# Designing a minibinder against a nuclear transport factor 2 family protein

The target is a nuclear transport factor 2 family protein from the Terrabacteria group.

Target sequence: MAEVMTQDLTATVDAYFAMWNEEDTTKRAQHIEEAWADNGRYVDPARDAEGHAALNDTVSAARPHFPGHTVRRTSAIDSHHDQLRFAWQVVGPDGSVPVAGIDVGVLAPDGRLQRITGFFGELAQEGAA

Starting binder: MSRRELYEEMLRDLGKKMVKKGKKELSSEEAKEAFKEVLEKYKKEYGLDELSIEDFIVFPPVLDEKGIYTFQIYSARDQIFVEVDVEAR

This is the structural model for those sequences.
Amino acid sequence: MAEVMTQDLTATVDAYFAMWNEEDTTKRAQHIEEAWADNGRYVDPARDAEGHAALNDTVSAARPHFPGHTVRRTSAIDSHHDQLRFAWQVVGPDGSVPVAGIDVGVLAPDGRLQRITGFFGELAQEGAA
Amino acid sequence: MSRRELYEEMLRDLGKKMVKKGKKELSSEEAKEAFKEVLEKYKKEYGLDELSIEDFIVFPPVLDEKGIYTFQIYSARDQIFVEVDVEAR
Repeated sequence: MAEVMTQDLTATVDAYFAMWNEEDTTKRAQHIEEAWADNGRYVDPARDAEGHAALNDTVSAARPHFPGHTVRRTSAIDSHHDQLRFAWQVVGPDGSVPVAGIDVGVLAPDGRLQRITGFFGELAQEGAA
Repeated sequence: MSRRELYEEMLRDLGKKMVKKGKKELSSEEAKEAFKEVLEKYKKEYGLDELSIEDFIVFPPVLDEKGIYTFQIYSARDQIFVEVDVEAR
């Protein structure tokens, strides 16, 4: 019965992706409330946002660089304890993938995202060059 | 000049070329090709043979209602994100 009060991990991550893919800022705010703790923080090489309003604003600033694109998860959600990670791609209407990467995150006690840290591209091999 | 300053200068040069051409939108592929031209110029001018277009994610520029382009790149080699604003007209 306590399960009903704890947010499912897949539902949380789905809402997180819906945040990126939602054009309407009012509907996006609903996705953010579902996905993120009140003081949740998203950081990647391009941006750093903390709190629901800042998260919404940062998505609004990012989306014009990817017109007609969709952000999609390309791996299972790997998790242990309150930690998670997964891969993603930004996919264009022509099927191109201008950027891909991984996210690593931390869950709040209620199952919403406390932190997501994004990294672009693949890890380089030490000494491969 | 720092690596960040170098990339900022490259993006400003790219913006100047776009303003001169009057082009308002570029696809991801077009943006990468345009940046590649600027990269080759700067590689030759500054002797930067170690840099390769494959080291960059080049984002399509955005032109806002105020006539300001925002250009963005990520350098995988240097692990830095760089953004500049360029006035169009």

All structures here are computed, so read every effect on binding as a prediction rather than a measurement.

## Step 1: F81A

The binder's F81, on its third strand, rests against P45 and A46 in a target loop. Cutting it back to alanine is predicted to be harmful, and the starting sequence remains the parent. The mutant has no reliable bound model, but a methyl group probably covers too little of this small nonpolar patch.

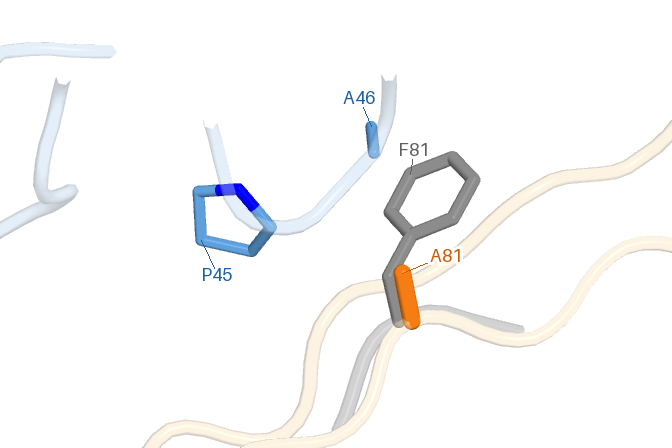
F81A beside target P45 and A46, with the old side chain in gray, the new one in orange and target residues in blue. In every panel, a dashed line is a polar contact in that particular model; the text goes by what most predictions agree on, which may be fewer bonds.

## Step 2: Q72S

Q72, on the binder's second strand, hydrogen bonds to the target's H65 and lies against it. The serine mutant is a poorer predicted binder and is dropped. Its placement on the target is uncertain, though serine may simply be too short to reach the histidine.

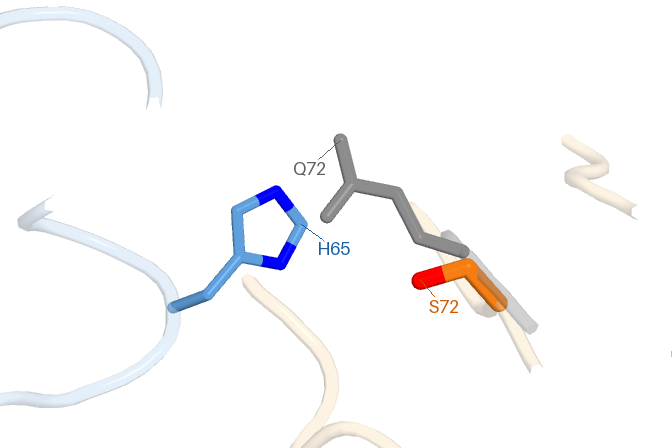
Q72S and the target's H65.

## Step 3: P60S

Binder P60 sits in a loop, touching target H65 and hydrogen bonding to it through the backbone. Serine here is strongly favored by the calculation, and P60S enters the parent sequence.

S60 keeps those interactions, adds a backbone-to-backbone hydrogen bond with H65 and reaches target P67, while binder I57 loses touch with target F120. Unlike proline, serine has a backbone NH to donate, which is a likely source of the gain.

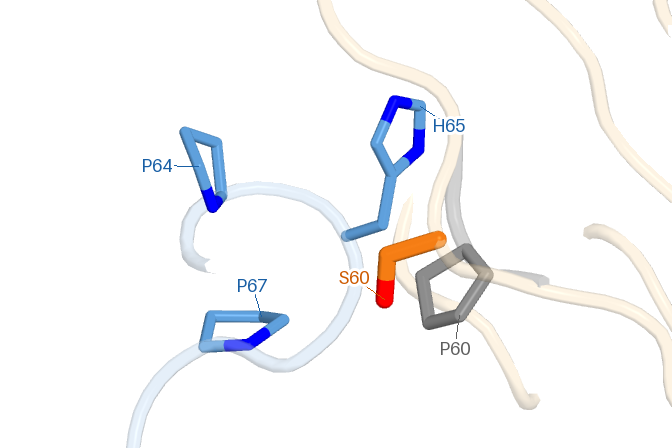
P60S with target residues P64, H65 and P67.

## Step 4: F81K

This step puts lysine in place of the binder ring that covers target P45 and A46. The mutation is predicted to be highly deleterious, so F81 stays. No dependable pose emerges, but a flexible, charged chain is plausibly a poor substitute on a nonpolar surface.

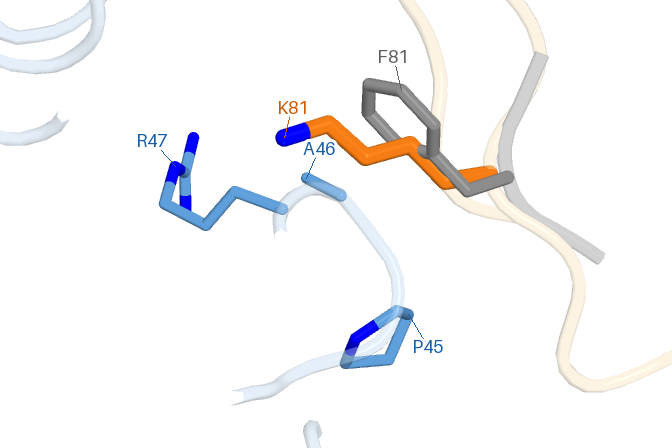
F81K laid onto the earlier design's pose, near target P45, A46 and R47.

## Step 5: F81L

Leucine offers a nonpolar replacement for binder F81 at the same P45 and A46 patch. The calculation disfavors it, and the parent is unchanged.

L81 still touches both residues, and binder I57 and F59 pick up target F120, but Q72 loses its hydrogen bond to H65. A branched chain may seat the binder a little differently than a flat ring does.

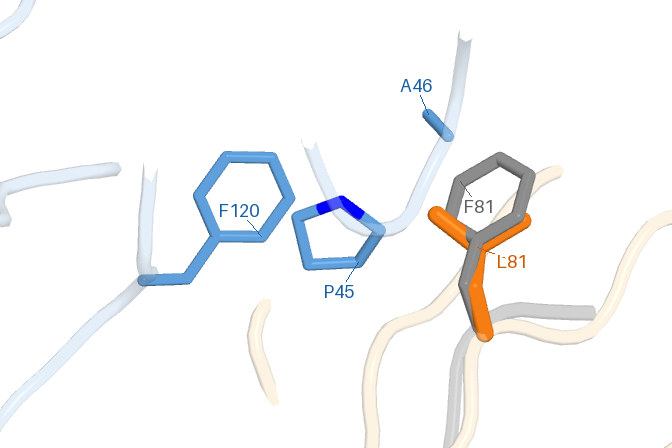
L81 and the original F81 with target P45, A46 and F120.

## Step 6: R77Q

R77 lies in a binder loop and makes no lasting contact with the target. Glutamine is predicted to be neutral and is not carried forward. Q77 also stays clear of the target, which probably explains the indifference. Binder I57 regains F120 in this model, to no evident benefit.

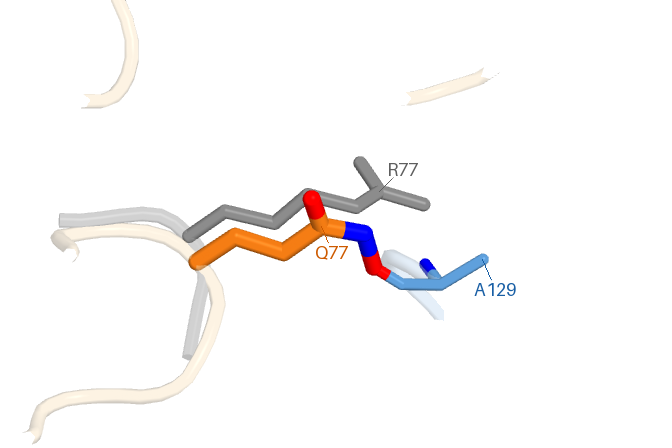
R77Q shown with target A129.

## Step 7: V62Q

The binder's loop residue V62 leans on P64 and H65 in a target helix. With glutamine there, the design is a poorer predicted binder, so valine is retained. Q62 touches P64 but no longer H65, suggesting that a compact nonpolar residue fits these rings better than a long polar one.

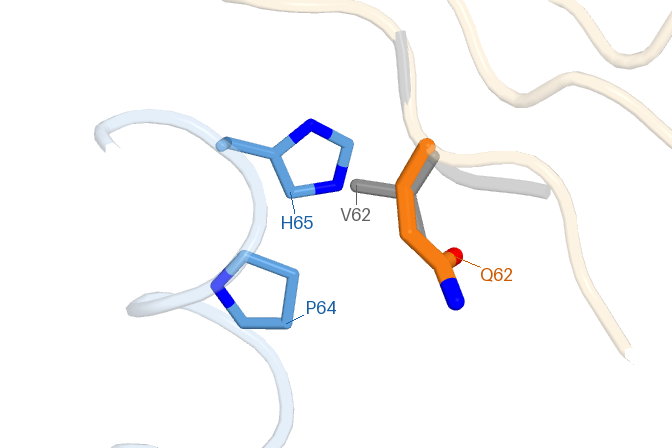
V62Q next to target P64 and H65.

## Step 8: F59L

F59, on the binder's first strand, contacts target F66. Swapping it for leucine is predicted to be harmful, and the swap is discarded. L59 keeps F66 and also touches H65, so the contacts alone don't account for the loss. The breadth of an aromatic ring may matter here.

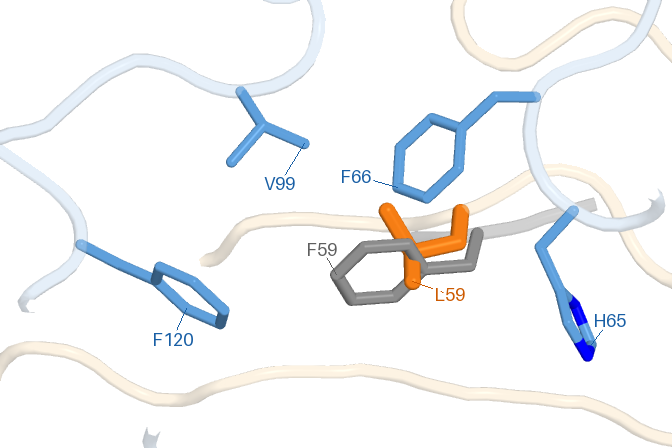
F59L among target H65, F66, V99 and F120.

## Step 9: F59Y, D78E and F81Y

Binder F59, which meets target F66, and F81, which meets P45 and A46, each gain a hydroxyl. D78, a loop residue with no persistent target contact, becomes glutamate. The combination is strongly disfavored by the calculation and set aside.

There is no trustworthy model of this complex. Burying a hydroxyl without a partner could be costly at either ring, but no single mutation can be blamed.

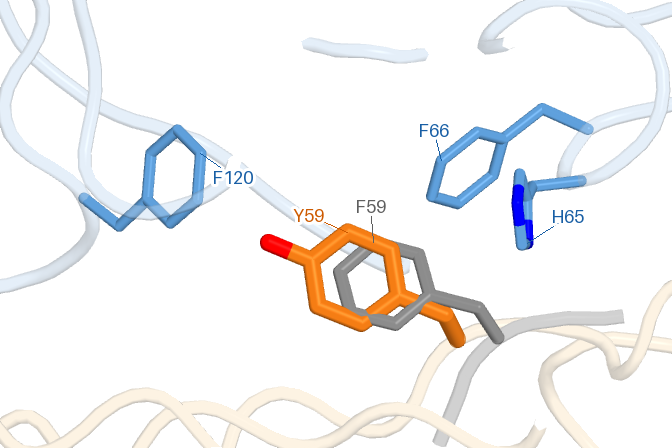
F59Y with target H65, F66 and F120.

## Step 10: Q72S

Serine again replaces binder Q72, the hydrogen-bond partner of target H65, now in the parent carrying S60. The mutant is a much poorer predicted binder, and Q72 stays.

S72 only grazes H65. Binder T70 loses the histidine too, and S60 lets go of P67, though it gains a hydrogen bond to the H65 backbone. Glutamine's reach seems to help hold this whole cluster together.

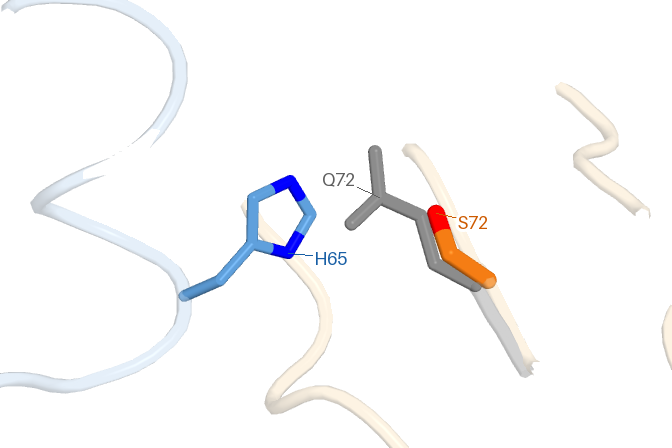
Q72S near target H65 in the S60 background.

## Step 11: F81M

Methionine takes over from binder F81 against target P45 and A46. This is predicted to be very harmful, leaving the parent as it was.

M81 touches both residues, and S60 adds a hydrogen bond to the H65 backbone, so the contacts offer no clear explanation. Since alanine, lysine and leucine are also disfavored, the site probably prefers a rigid, flat ring.

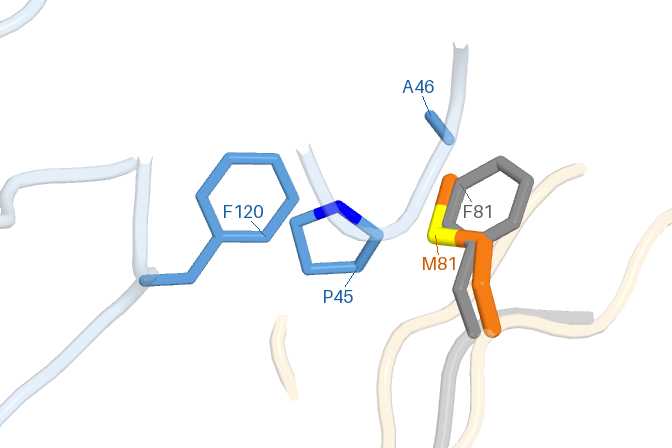
F81M alongside target P45, A46 and F120.

## Step 12: V62P

Binder V62, resting on target P64 and H65, becomes proline. The mutation is predicted to be beneficial and joins S60 in the parent sequence.

P62 keeps both contacts, and binder I57 recovers target F120. Proline is compact and nonpolar like valine, and it may also stiffen the loop in a shape suited to the target.

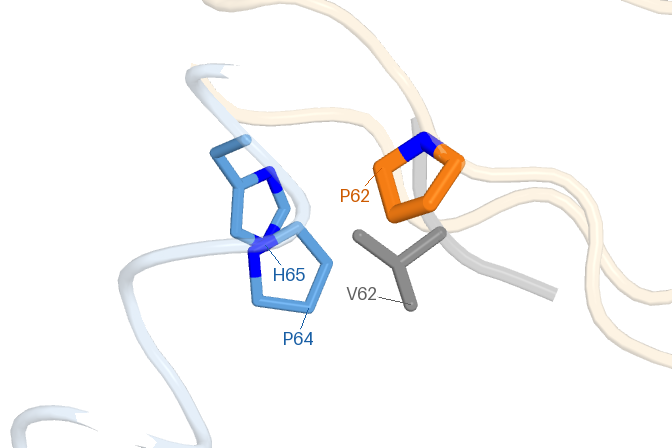
V62P against target P64 and H65.

## Step 13: I57M, F59S and P62Q

In the binder, I57 contacts target V99 and F120, F59 now contacts F66 and F120, and P62 contacts P64 and H65. Changing them to methionine, serine and glutamine gives a far poorer predicted binder, which is not kept.

The complex cannot be modeled with confidence. Losing so much nonpolar packing is a plausible cause, and glutamine at 62 is already disfavored in step 7, but the individual effects can't be separated.

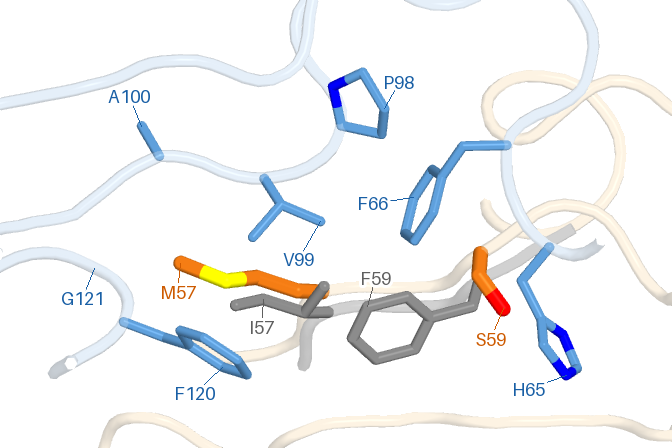
I57M and F59S with target H65, F66, P98, V99, A100, F120 and G121.

## Step 14: Q72V

Valine replaces binder Q72, which both packs against and hydrogen bonds to target H65. The calculation strongly disfavors this, so the parent keeps glutamine.

V72 still touches H65, but its side chain cannot hydrogen bond. Binder F59 gains contact with H65, while S60 loses P67. Taken with the serine results, this suggests that position 72 needs both length and a polar tip.

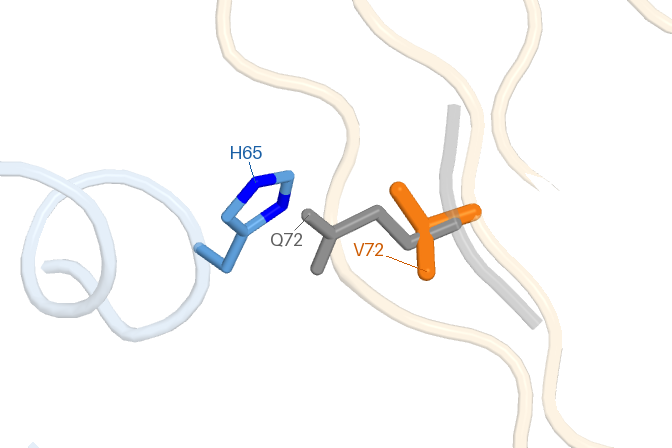
Q72V facing target H65.

## Step 15: S28L, V38I and A76K

S28, in the binder's second helix, just brushes target H69 and P98. Neither V38, in the same helix, nor the loop residue A76 has a stable target contact. Together the mutations are predicted to be helpful, and all three pass into the parent.

L28 settles against F66, H69 and P98, and binder F59 gains H65, while I38 and K76 stay off the target. Leucine filling space that serine leaves open is an attractive explanation, but without a single mutant the credit belongs to the set.

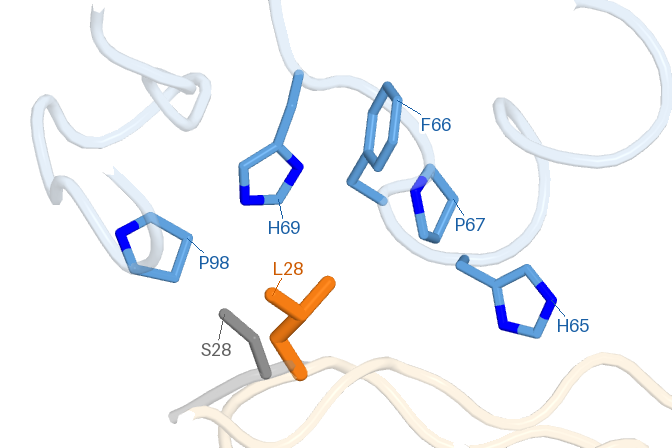
S28L with target H65, F66, P67, H69 and P98.

## Step 16: F59I

In this parent, binder F59 lies against target H65 and V99. Isoleucine is predicted to be strongly deleterious and is not adopted.

I59 touches H65 and F66 but not V99. Binder L28 loses F66, and S60 loses both P67 and its backbone-to-backbone hydrogen bond with H65. As with leucine, an aliphatic chain seems unable to stand in for the ring, and here the neighboring contacts suffer as well.

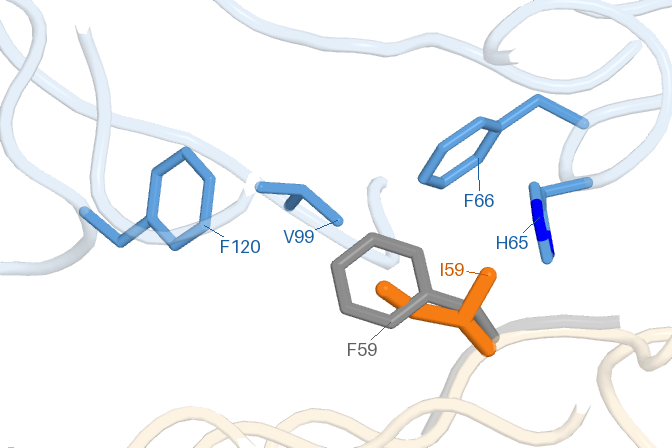
F59I surrounded by target H65, F66, V99 and F120.

## The best design overall

The best design is the parent from step 15, carrying S28L, V38I, P60S, V62P and A76K. It is a far better predicted binder than the start, and its interface is modeled with confidence.

Final binder: MSRRELYEEMLRDLGKKMVKKGKKELSLEEAKEAFKEILEKYKKEYGLDELSIEDFIVFSPPLDEKGIYTFQIYSKRDQIFVEVDVEAR

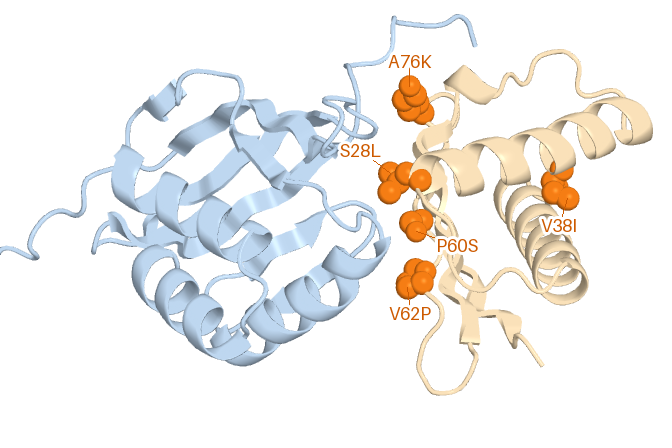
The final complex, with the target in pale blue, the binder in pale orange and side chains that differ from the start as orange spheres.

## What this target wants from a binder

The predictions favor an interface centered on target H65, surrounded by binder F59, S60, P62, T70 and Q72. They favor glutamine at 72 for its hydrogen bond, serine over proline at 60 for backbone pairing, and a compact nonpolar residue at 62, with proline the best of those tried.

Around that center, the models favor nonpolar packing. Phenylalanine is preferred at binder position 59, against target H65 and V99, and at 81, against P45 and A46. Binder L28 covers F66, H69 and P98, I57 meets V99, and Y74 meets P45 and F120, although none of these three positions is tested alone.

The calculations argue against shortening Q72, putting glutamine at 62, or trading either phenylalanine for a non-aromatic side chain, even a hydrophobic one that touches the same target residues.